A nanobody against a DUF1687 domain protein

The starting design is a 113-residue nanobody that sits against two helical stretches of its target, a DUF1687 domain protein from Eurotiales. All structures and binding effects described here are computed, and none has been measured in a laboratory.

Target: MVFRFPKSLDPITLFHSPALASSKRAHTILRQAAAVASETATEDQASDHLEHAKRQRGEFQLEVTTAPPTPDQLRNILDYVGGGVKPSDLVQGAKDAKDALELFKKDEGKFVRPVTVDWTHGKAVVGDNESEILKMVHQLDVD

Starting nanobody: DVQLQASGGGSVQAGGSLRLSCVASQNTLGDLALGWYRQVPGSQRERVALILGSRIEYAGSVEGRFTISRDNAKNSIYLQMNNLKPEDSAVYYCRALLDRSYWGQGTQVTVSS

Backbone model:
């Protein structure tokens, strides 16, 4: 038997609030996706190719935190979200990204949860949209 | 703990159909990732179908021929297998994933050419 060195998995962070039903739903979705992705199921499900199937593509390291993001992390999250997400969707009352950072530094409680972040590929999902979360975690291992 | 009971296996000719059923001991299927797996002796267990939330996935070798479904009222999941081929012969297992994996007992499917 040949032992392999552990590989570094892409980190996915869930900024979680245990008190929010939406955040609990996002947490459940991500735990299930992480468990399925770590499974040694047949390569046939990836349907053929090198870019995706030859190793367990879709594996990721789930980090769940109730801590607020750092200001630098929030800046990155604001950059990662697409045009369909307003700064106020991420930081309550924010008019734009600069205002979001200023408000957040003044009151970290204005940060909206849940937020799921893929730091490696620069993607973020605000809220508990199952389709958006699953789309994110299925595209993690693009070399 | 969740107990799973798989049934519906049997022998069929190539081109035939079978429907596998898996009944859970508790009414908890709505929150679980659910799947069907198969194993030929001497090989690793292979996932053939998965339900994850609202998403359904199939192995490429069975796509278009097999259909996974669930009936939460009956606490059951199903695998409809159409156009069966000899290479589909295996022991089939259902699986539920909660905080850990729960596996059903296997049910044998044998497809004759």
């Amino acid at each position: 038997m040949v032992f392999r060195f552990p590989k570094s998995l892409d980190p996915i962070t869930l900024f979680h609030s245990p008190a929010l039903a939406s955040s609990k739903r996002a947490h459940t979705i991500l735990r299930q996706a992480a468990a399925v992705a770590s499974e040694t199921a047949t390569e046939d499900q990836a349907s053929d190719h090198l870019e995706h199937a030859k190793r367990q593509r879709g594996e990721f390291q789930l980090e769940v935190t109730t801590a607020p993001p750092t200001p630098d992390q929030l800046r990155n999250i604001l950059d990662y979200v697409g045009g369909g997400v307003k700064p106020s969707d991420l930081v309550q009352g924010a008019k734009d990204a600069k205002d979001a950072l200023e408000l957040f530094k003044k009151d970290e409680g204005k940060f909206v949860r849940p937020v799921t972040v893929d730091w490696t590929h620069g993607k973020a999902v605000v809220g508990d949209n199952e389709s958006e979360i699953l789309k994110m975690v299925h595209q993690l291992d693009v070399d | 703990d969740v107990q799973l009971q798989a049934s519906g296996g049997g022998s069929v000719q190539a081109g035939g159909s079978l429907r596998l059923s898996c009944v859970a001991s508790q009414n908890t299927l709505g929150d679980l990732a659910l799947g069907w797996y198969r194993q030929v002796p001497g090989s690793q267990r292979e996932r053939v179908a998965l339900i994850l939330g609202s998403r359904i996935e199939y192995a490429g070798s069975v796509e278009g021929r097999f259909t996974i479904s669930r009936d939460n009222a009956k606490n059951s999941i199903y695998l409809q297998m159409n156009n069966l081929k000899p290479e589909d012969s295996a022991v089939y297992y259902c699986r539920a994933l909660l905080d850990r994996s729960y596996w059903g007992q296997g049910t044998q499917v044998t497809v004759s050419s």

Numbering is sequential along each chain and follows no antibody scheme. The nanobody's framework Tyr37 hydrogen-bonds to target Glu39, which also forms salt bridges with framework Arg47 and CDR3 Arg95. CDR3 Leu97 rests on target Ala35, and the backbone of CDR1 Asp31 hydrogen-bonds to target Gln32. CDR2 spans both stretches: Leu50 lies on target Val36, Leu52 on target Gln32, Ala33 and Leu134, and Arg55 on target Leu134 and His138, while Ser54 hydrogen-bonds to target Glu130. Each round makes replacements in the incumbent, the best nanobody so far, and is compared with it.

1. G53S in CDR2 gives a poorer predicted binder. Gly53 only grazes target Glu130, and with serine there the model finds no reliable pose. The loop may have little room for a side chain as it currently sits. The starting design remains the incumbent.

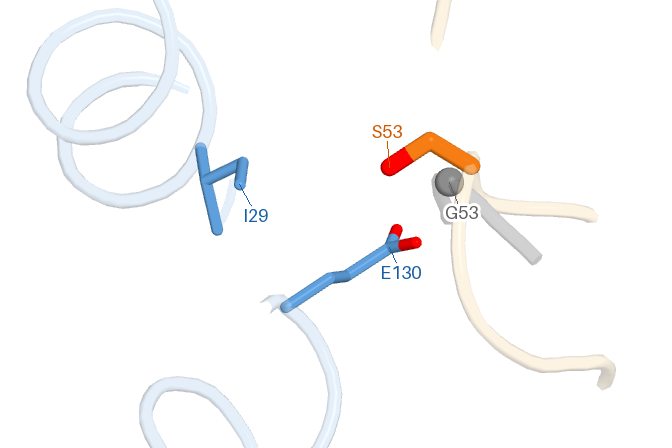
G53S overlaid on the earlier pose near target Ile29 and Glu130, with the old side chain gray, the new one orange and target residues blue. Each close-up shows one of several predicted models, with close polar atoms joined by dashes; the text counts only contacts that most of the models share.

2. With R55E in CDR2, predicted affinity falls. Arg55 lies along target Leu134 and His138 and hydrogen-bonds to the histidine, whereas the variant cannot be placed with confidence. A shorter, negatively charged side chain is probably a poor cover for this partly hydrophobic patch. The replacement is dropped.

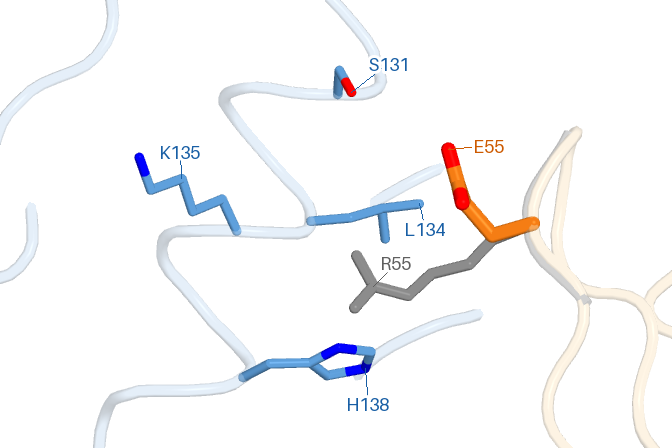
R55E overlaid on the earlier pose, with target Ser131, Leu134, Lys135 and His138.

3. L32F in CDR1 and L52Y in CDR2 together yield what is expected to be a much stronger binder. Phe32, like the leucine before it, only brushes target Gln32. Tyr52 keeps the contacts with target Gln32, Ala33 and Leu134 and extends to Val36. The pose shifts: nanobody Arg47 gains a hydrogen bond to target Thr40, Leu98 settles against target Gln32, and Ser54 loses its side-chain bond to target Glu130. A broad ring plausibly fills the space between the helices better than leucine, although neither replacement is tested alone. Both pass into the new incumbent.

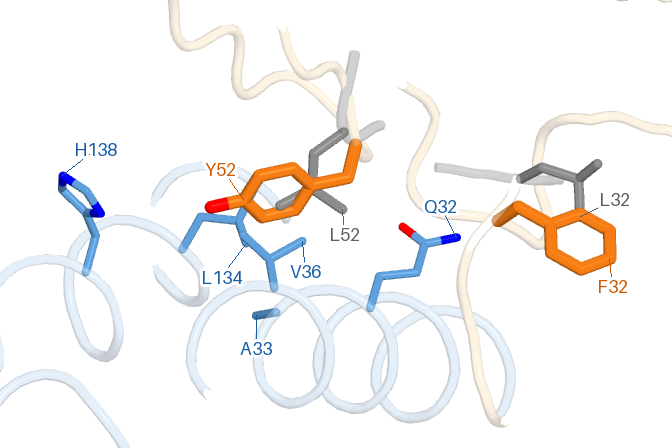
L52Y and L32F, with target Gln32, Ala33, Val36, Leu134 and His138.

4. S54G in CDR2 leaves predicted affinity about where it was. The backbone hydrogen bond from Ser54 to target Glu130 gives way to glancing contact with Glu130 and Leu134, suggesting that this bond matters little in the present pose. The incumbent keeps serine.

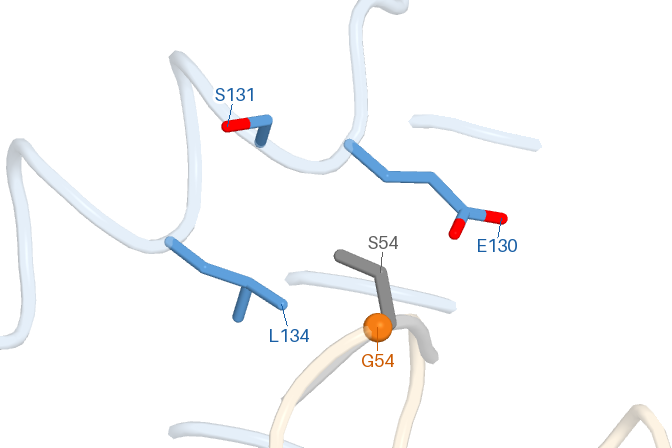
S54G, with target Glu130, Ser131 and Leu134.

5. The combination of F32I, Y52F, L97K and L98Q, spread over all three CDRs, is far inferior by the score. In the incumbent, Phe32 hardly meets the target and Tyr52 spans the helices; Leu97 rests on target Ala35 and Glu39, and Leu98 on target Arg31 and Gln32. No dependable pose emerges for the variant. Making both CDR3 leucines polar may remove useful packing, but the blame cannot be apportioned, and none of these replacements is kept.

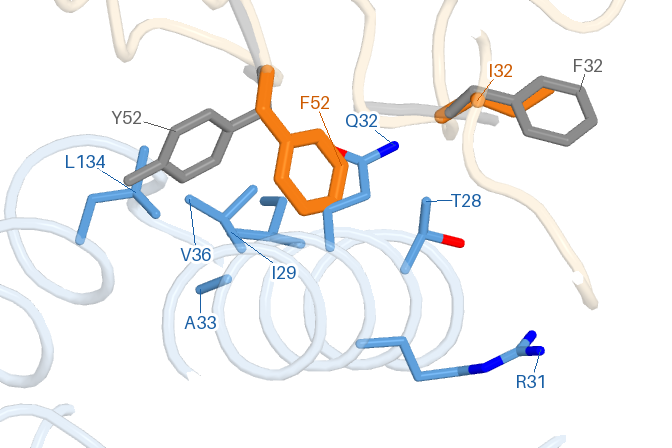
Y52F and F32I overlaid on the earlier pose, with target Thr28, Ile29, Arg31, Gln32, Ala33, Val36 and Leu134.

6. G30A in CDR1 makes no appreciable difference to predicted binding. Alanine forms the same backbone hydrogen bond to target Gln32 as glycine, so the added methyl group seems tolerated without contributing. The incumbent stands.

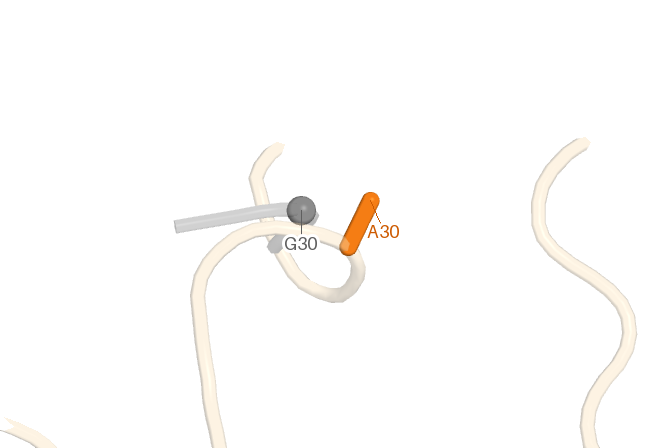
G30A, with no target residue near enough to be drawn.

7. Y52F in CDR2, paired with L98I in CDR3, is expected to make a weaker binder. Phe52 holds target Val36 and Leu134 but lets go of Gln32 and Ala33, while Ile98 holds target Arg31 but also leaves Gln32. Nanobody Gly30 loses its backbone bond to that glutamine, and Arg55 no longer packs against target His138. A new hydrogen bond from Ser54 to target Glu130 and a salt bridge from Arg55 to target Asp141 do not compensate. The retreat from Gln32 is a likely cause, though either replacement could be responsible. Both are set aside.

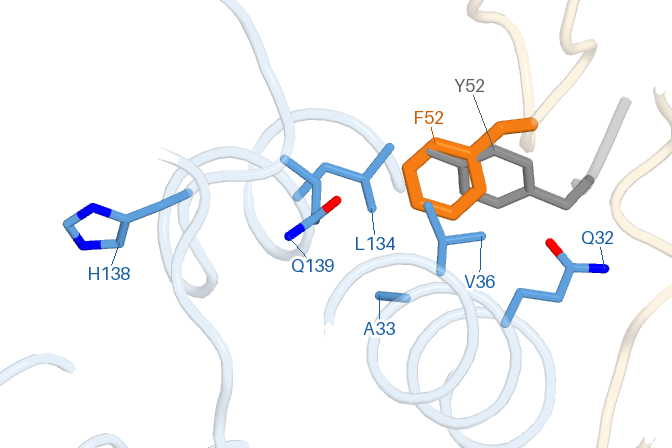
Y52F, with target Gln32, Ala33, Val36, Leu134, His138 and Gln139.

8. Y52D in CDR2 with L98G in CDR3 makes predicted affinity fall sharply. The packing of Tyr52 between the helices and of Leu98 on target Arg31 and Gln32 is at stake, and the variant has no convincing pose. Aspartate would bring a charge toward the nonpolar Val36 and Leu134 of the target, while glycine offers no side chain to pack, so both may hurt. The incumbent is unchanged.

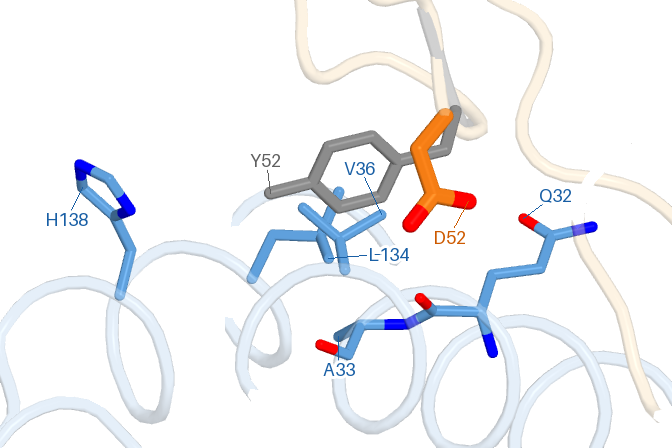
Y52D overlaid on the earlier pose, with target Gln32, Ala33, Val36, Leu134 and His138.

9. D31Y, Y52F, R95N and L97V, again covering all three CDRs, produce a much poorer predicted binder. The incumbent uses the Asp31 backbone to bond to target Gln32, Tyr52 to span the helices, Arg95 to pair with target Glu39, and Leu97 to cover target Ala35 and Glu39. The variant's placement is uncertain. Asparagine cannot make the salt bridge and valine has less reach than leucine, but these are only candidate explanations. The set is discarded.

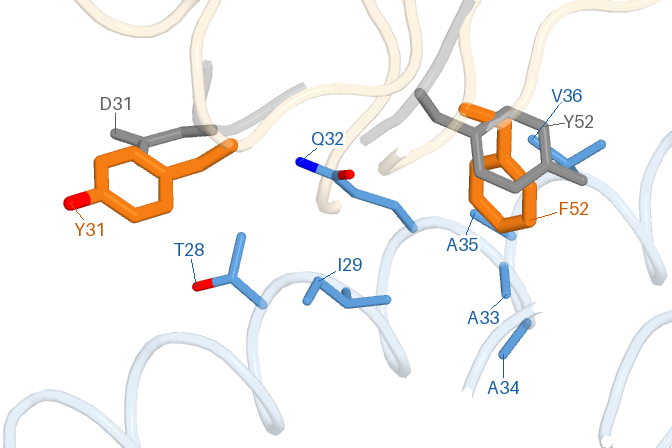
Y52F and D31Y overlaid on the earlier pose, with target Thr28, Ile29, Gln32, Ala33, Ala34, Ala35 and Val36.

10. With G30N and D31A in CDR1, the design is expected to be a far weaker binder. Both original residues bond to target Gln32 through their backbones, which the new residues could in principle do too, yet no reliable pose is found. The contacts do not explain this, though a change in loop shape is possible. Gly30 and Asp31 stay.

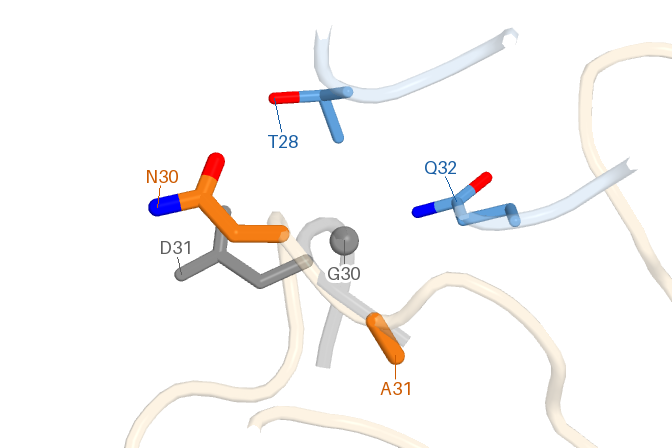
G30N and D31A overlaid on the earlier pose, with target Thr28 and Gln32.

11. F32L, Y52M, S54N and D99S together are markedly inferior by the score. They alter the lightly engaged Phe32, the packed ring of Tyr52, the Ser54 whose backbone bonds to target Glu130, and CDR3 Asp99, which forms a salt bridge with target Arg31. The model cannot settle on a pose. Losing the ring and the charge pair could each contribute, but their effects are not separated. The incumbent holds.

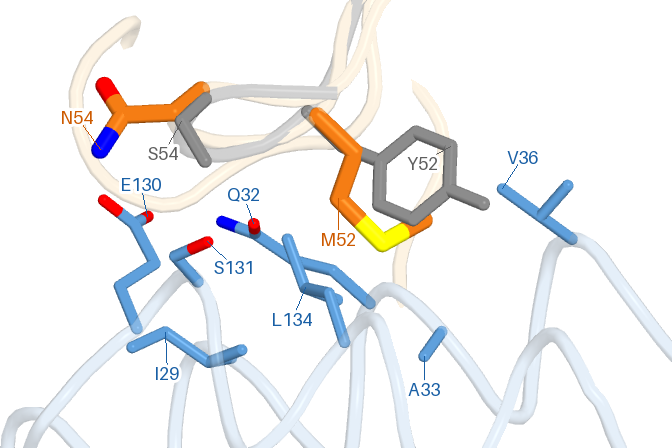
Y52M and S54N overlaid on the earlier pose, with target Ile29, Gln32, Ala33, Val36, Glu130, Ser131 and Leu134.

12. With R55Y in CDR2, predicted affinity rises. In the incumbent, Arg55 touches and hydrogen-bonds to target His138. Tyrosine gives up that bond but lies against both His138 and Leu134. Elsewhere, nanobody Tyr52 reaches target Ile29, Arg95 packs against target Glu39, and Leu97 reaches target Val36. Read alongside the glutamate of round 2, this suggests that the patch rewards a broad packing surface and needs no positive charge. The variant becomes the incumbent.

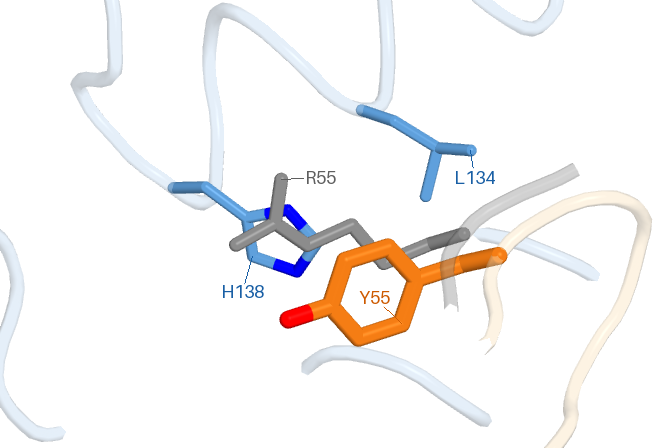
R55Y, with target Leu134 and His138.

13. G53V in CDR2 makes a poorer predicted binder. Where glycine only skims target Ile29, Gln32 and Glu130, valine presses against them and adds a backbone hydrogen bond to Gln32. However, the pose moves, taking nanobody Tyr52 off target Ile29 and Leu134, and Leu97 off target Val36. As suspected for serine, a side chain here seems to need room, and making that room costs packing elsewhere. The incumbent retains glycine.

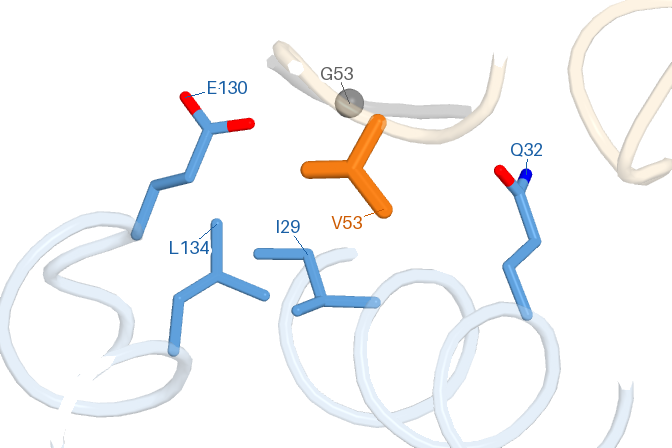
G53V, with target Ile29, Gln32, Glu130 and Leu134.

14. S54T in CDR2 is about level with the incumbent by the score. Threonine preserves the backbone bond to target Glu130 and adds a side-chain hydrogen bond and packing there. Those contacts bring no evident gain, which fits the tolerance this position shows for glycine. The replacement is not adopted.

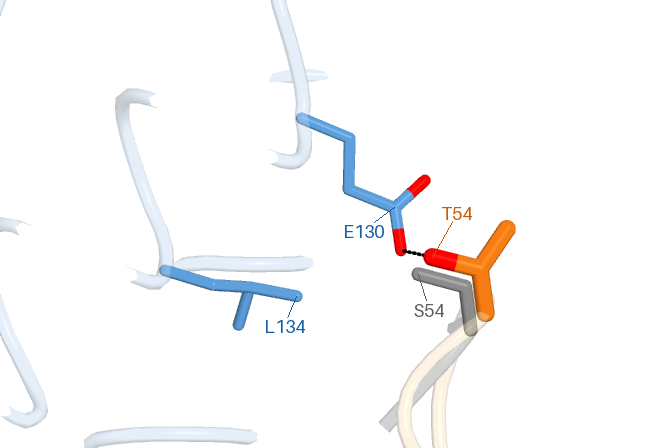
S54T, with target Glu130 and Leu134.

15. G53V, S54T and I56T in CDR2, with R95K in CDR3, give a better predicted binder. The pose shifts, and the backbones of Val53, Thr54 and Tyr55 all hydrogen-bond to target Glu130, joined by the Thr54 side chain. Val53 also bonds through its backbone to target Gln32. Lys95 preserves the salt bridge to target Glu39, and position 56 has no persistent target contact before or after. Nanobody Ala33 now rests on target Gln32 and Tyr55 on Glu130, while Gly30 loses its bond to Gln32, Tyr52 leaves target Ile29, and Tyr55 leaves target His138. Since G53V alone is unfavorable and S54T alone neutral, the gain apparently depends on the combination or on the other replacements, perhaps through a reseating of CDR2 around Glu130. All four enter the incumbent.

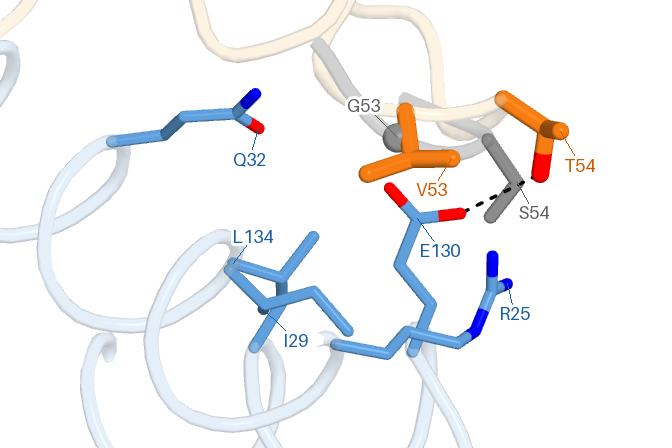
G53V and S54T, with target Arg25, Ile29, Gln32, Glu130 and Leu134.

16. D31P in CDR1, T54H and E57D in CDR2, and K95R in CDR3 lower predicted affinity greatly. Pro31 keeps the backbone bond to target Gln32, and Arg95 the salt bridge to target Glu39. His54 touches and hydrogen-bonds to target Glu130 but lacks the backbone bond of Thr54, while Asp57 loses a faint contact with target His138. In the shifted pose, nanobody Val53 gains packing on target Ile29 and Leu134, and Tyr55 on His138. However, nanobody Phe32 loses its backbone bond to target Gln32, nanobody Ala33 leaves that residue, and Tyr52 leaves target Leu134. These losses may outweigh the gains, though no single replacement can be blamed. The incumbent is retained.

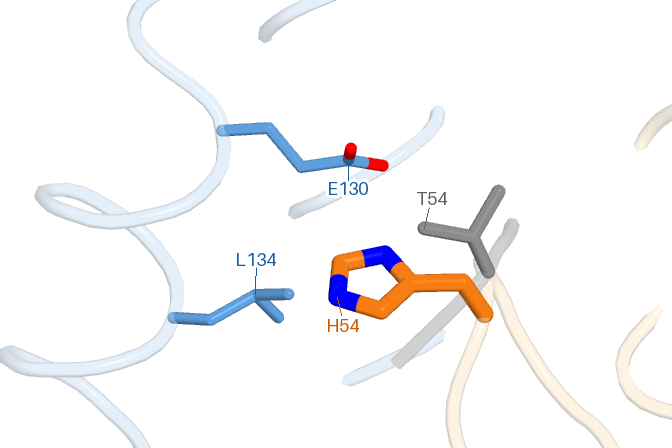
T54H, with target Glu130 and Leu134.

The best design overall comes from round 15 and carries L32F, L52Y, G53V, S54T, R55Y, I56T and R95K. Its interface is modelled with confidence, and it is expected to be a much stronger binder than the start.

Final nanobody: DVQLQASGGGSVQAGGSLRLSCVASQNTLGDFALGWYRQVPGSQRERVALIYVTYTEYAGSVEGRFTISRDNAKNSIYLQMNNLKPEDSAVYYCKALLDRSYWGQGTQVTVSS

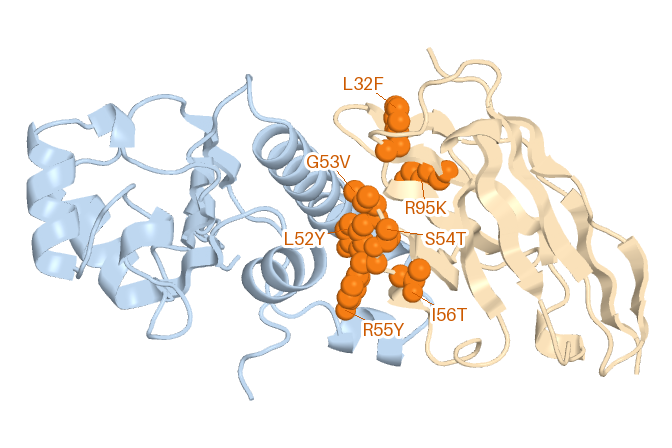
The whole final complex, with the target pale blue, the nanobody pale orange and side chains that differ from the start as orange spheres.

For this target, the predictions favor aromatic side chains in CDR2. Tyrosine at 52 covers target Gln32, Ala33, Val36 and Leu134 and, in the final pose, hydrogen-bonds to His138, while tyrosine at 55 covers target Glu130, Ser131 and Leu134. They also favor backbone hydrogen bonds, from nanobody positions 31, 32 and 53 to target Gln32 and from 53 to 55 to target Glu130. The favored designs meet target Glu39 with Tyr37, Arg47 and a positive residue at 95, pair Asp99 with target Arg31, and keep leucines at 50, 97 and 98 for packing.

The predictions argue against glutamate at 55 and against adding a side chain at 53 in isolation. Replacing Tyr52, shrinking or polarizing the CDR3 leucines, removing the charges at 95 or 99, and changing Asp31 also look unfavorable, although that evidence comes only from combined replacements. Extra contacts at one residue are no guarantee of better predicted binding, especially when they pull Tyr52 away from target Leu134.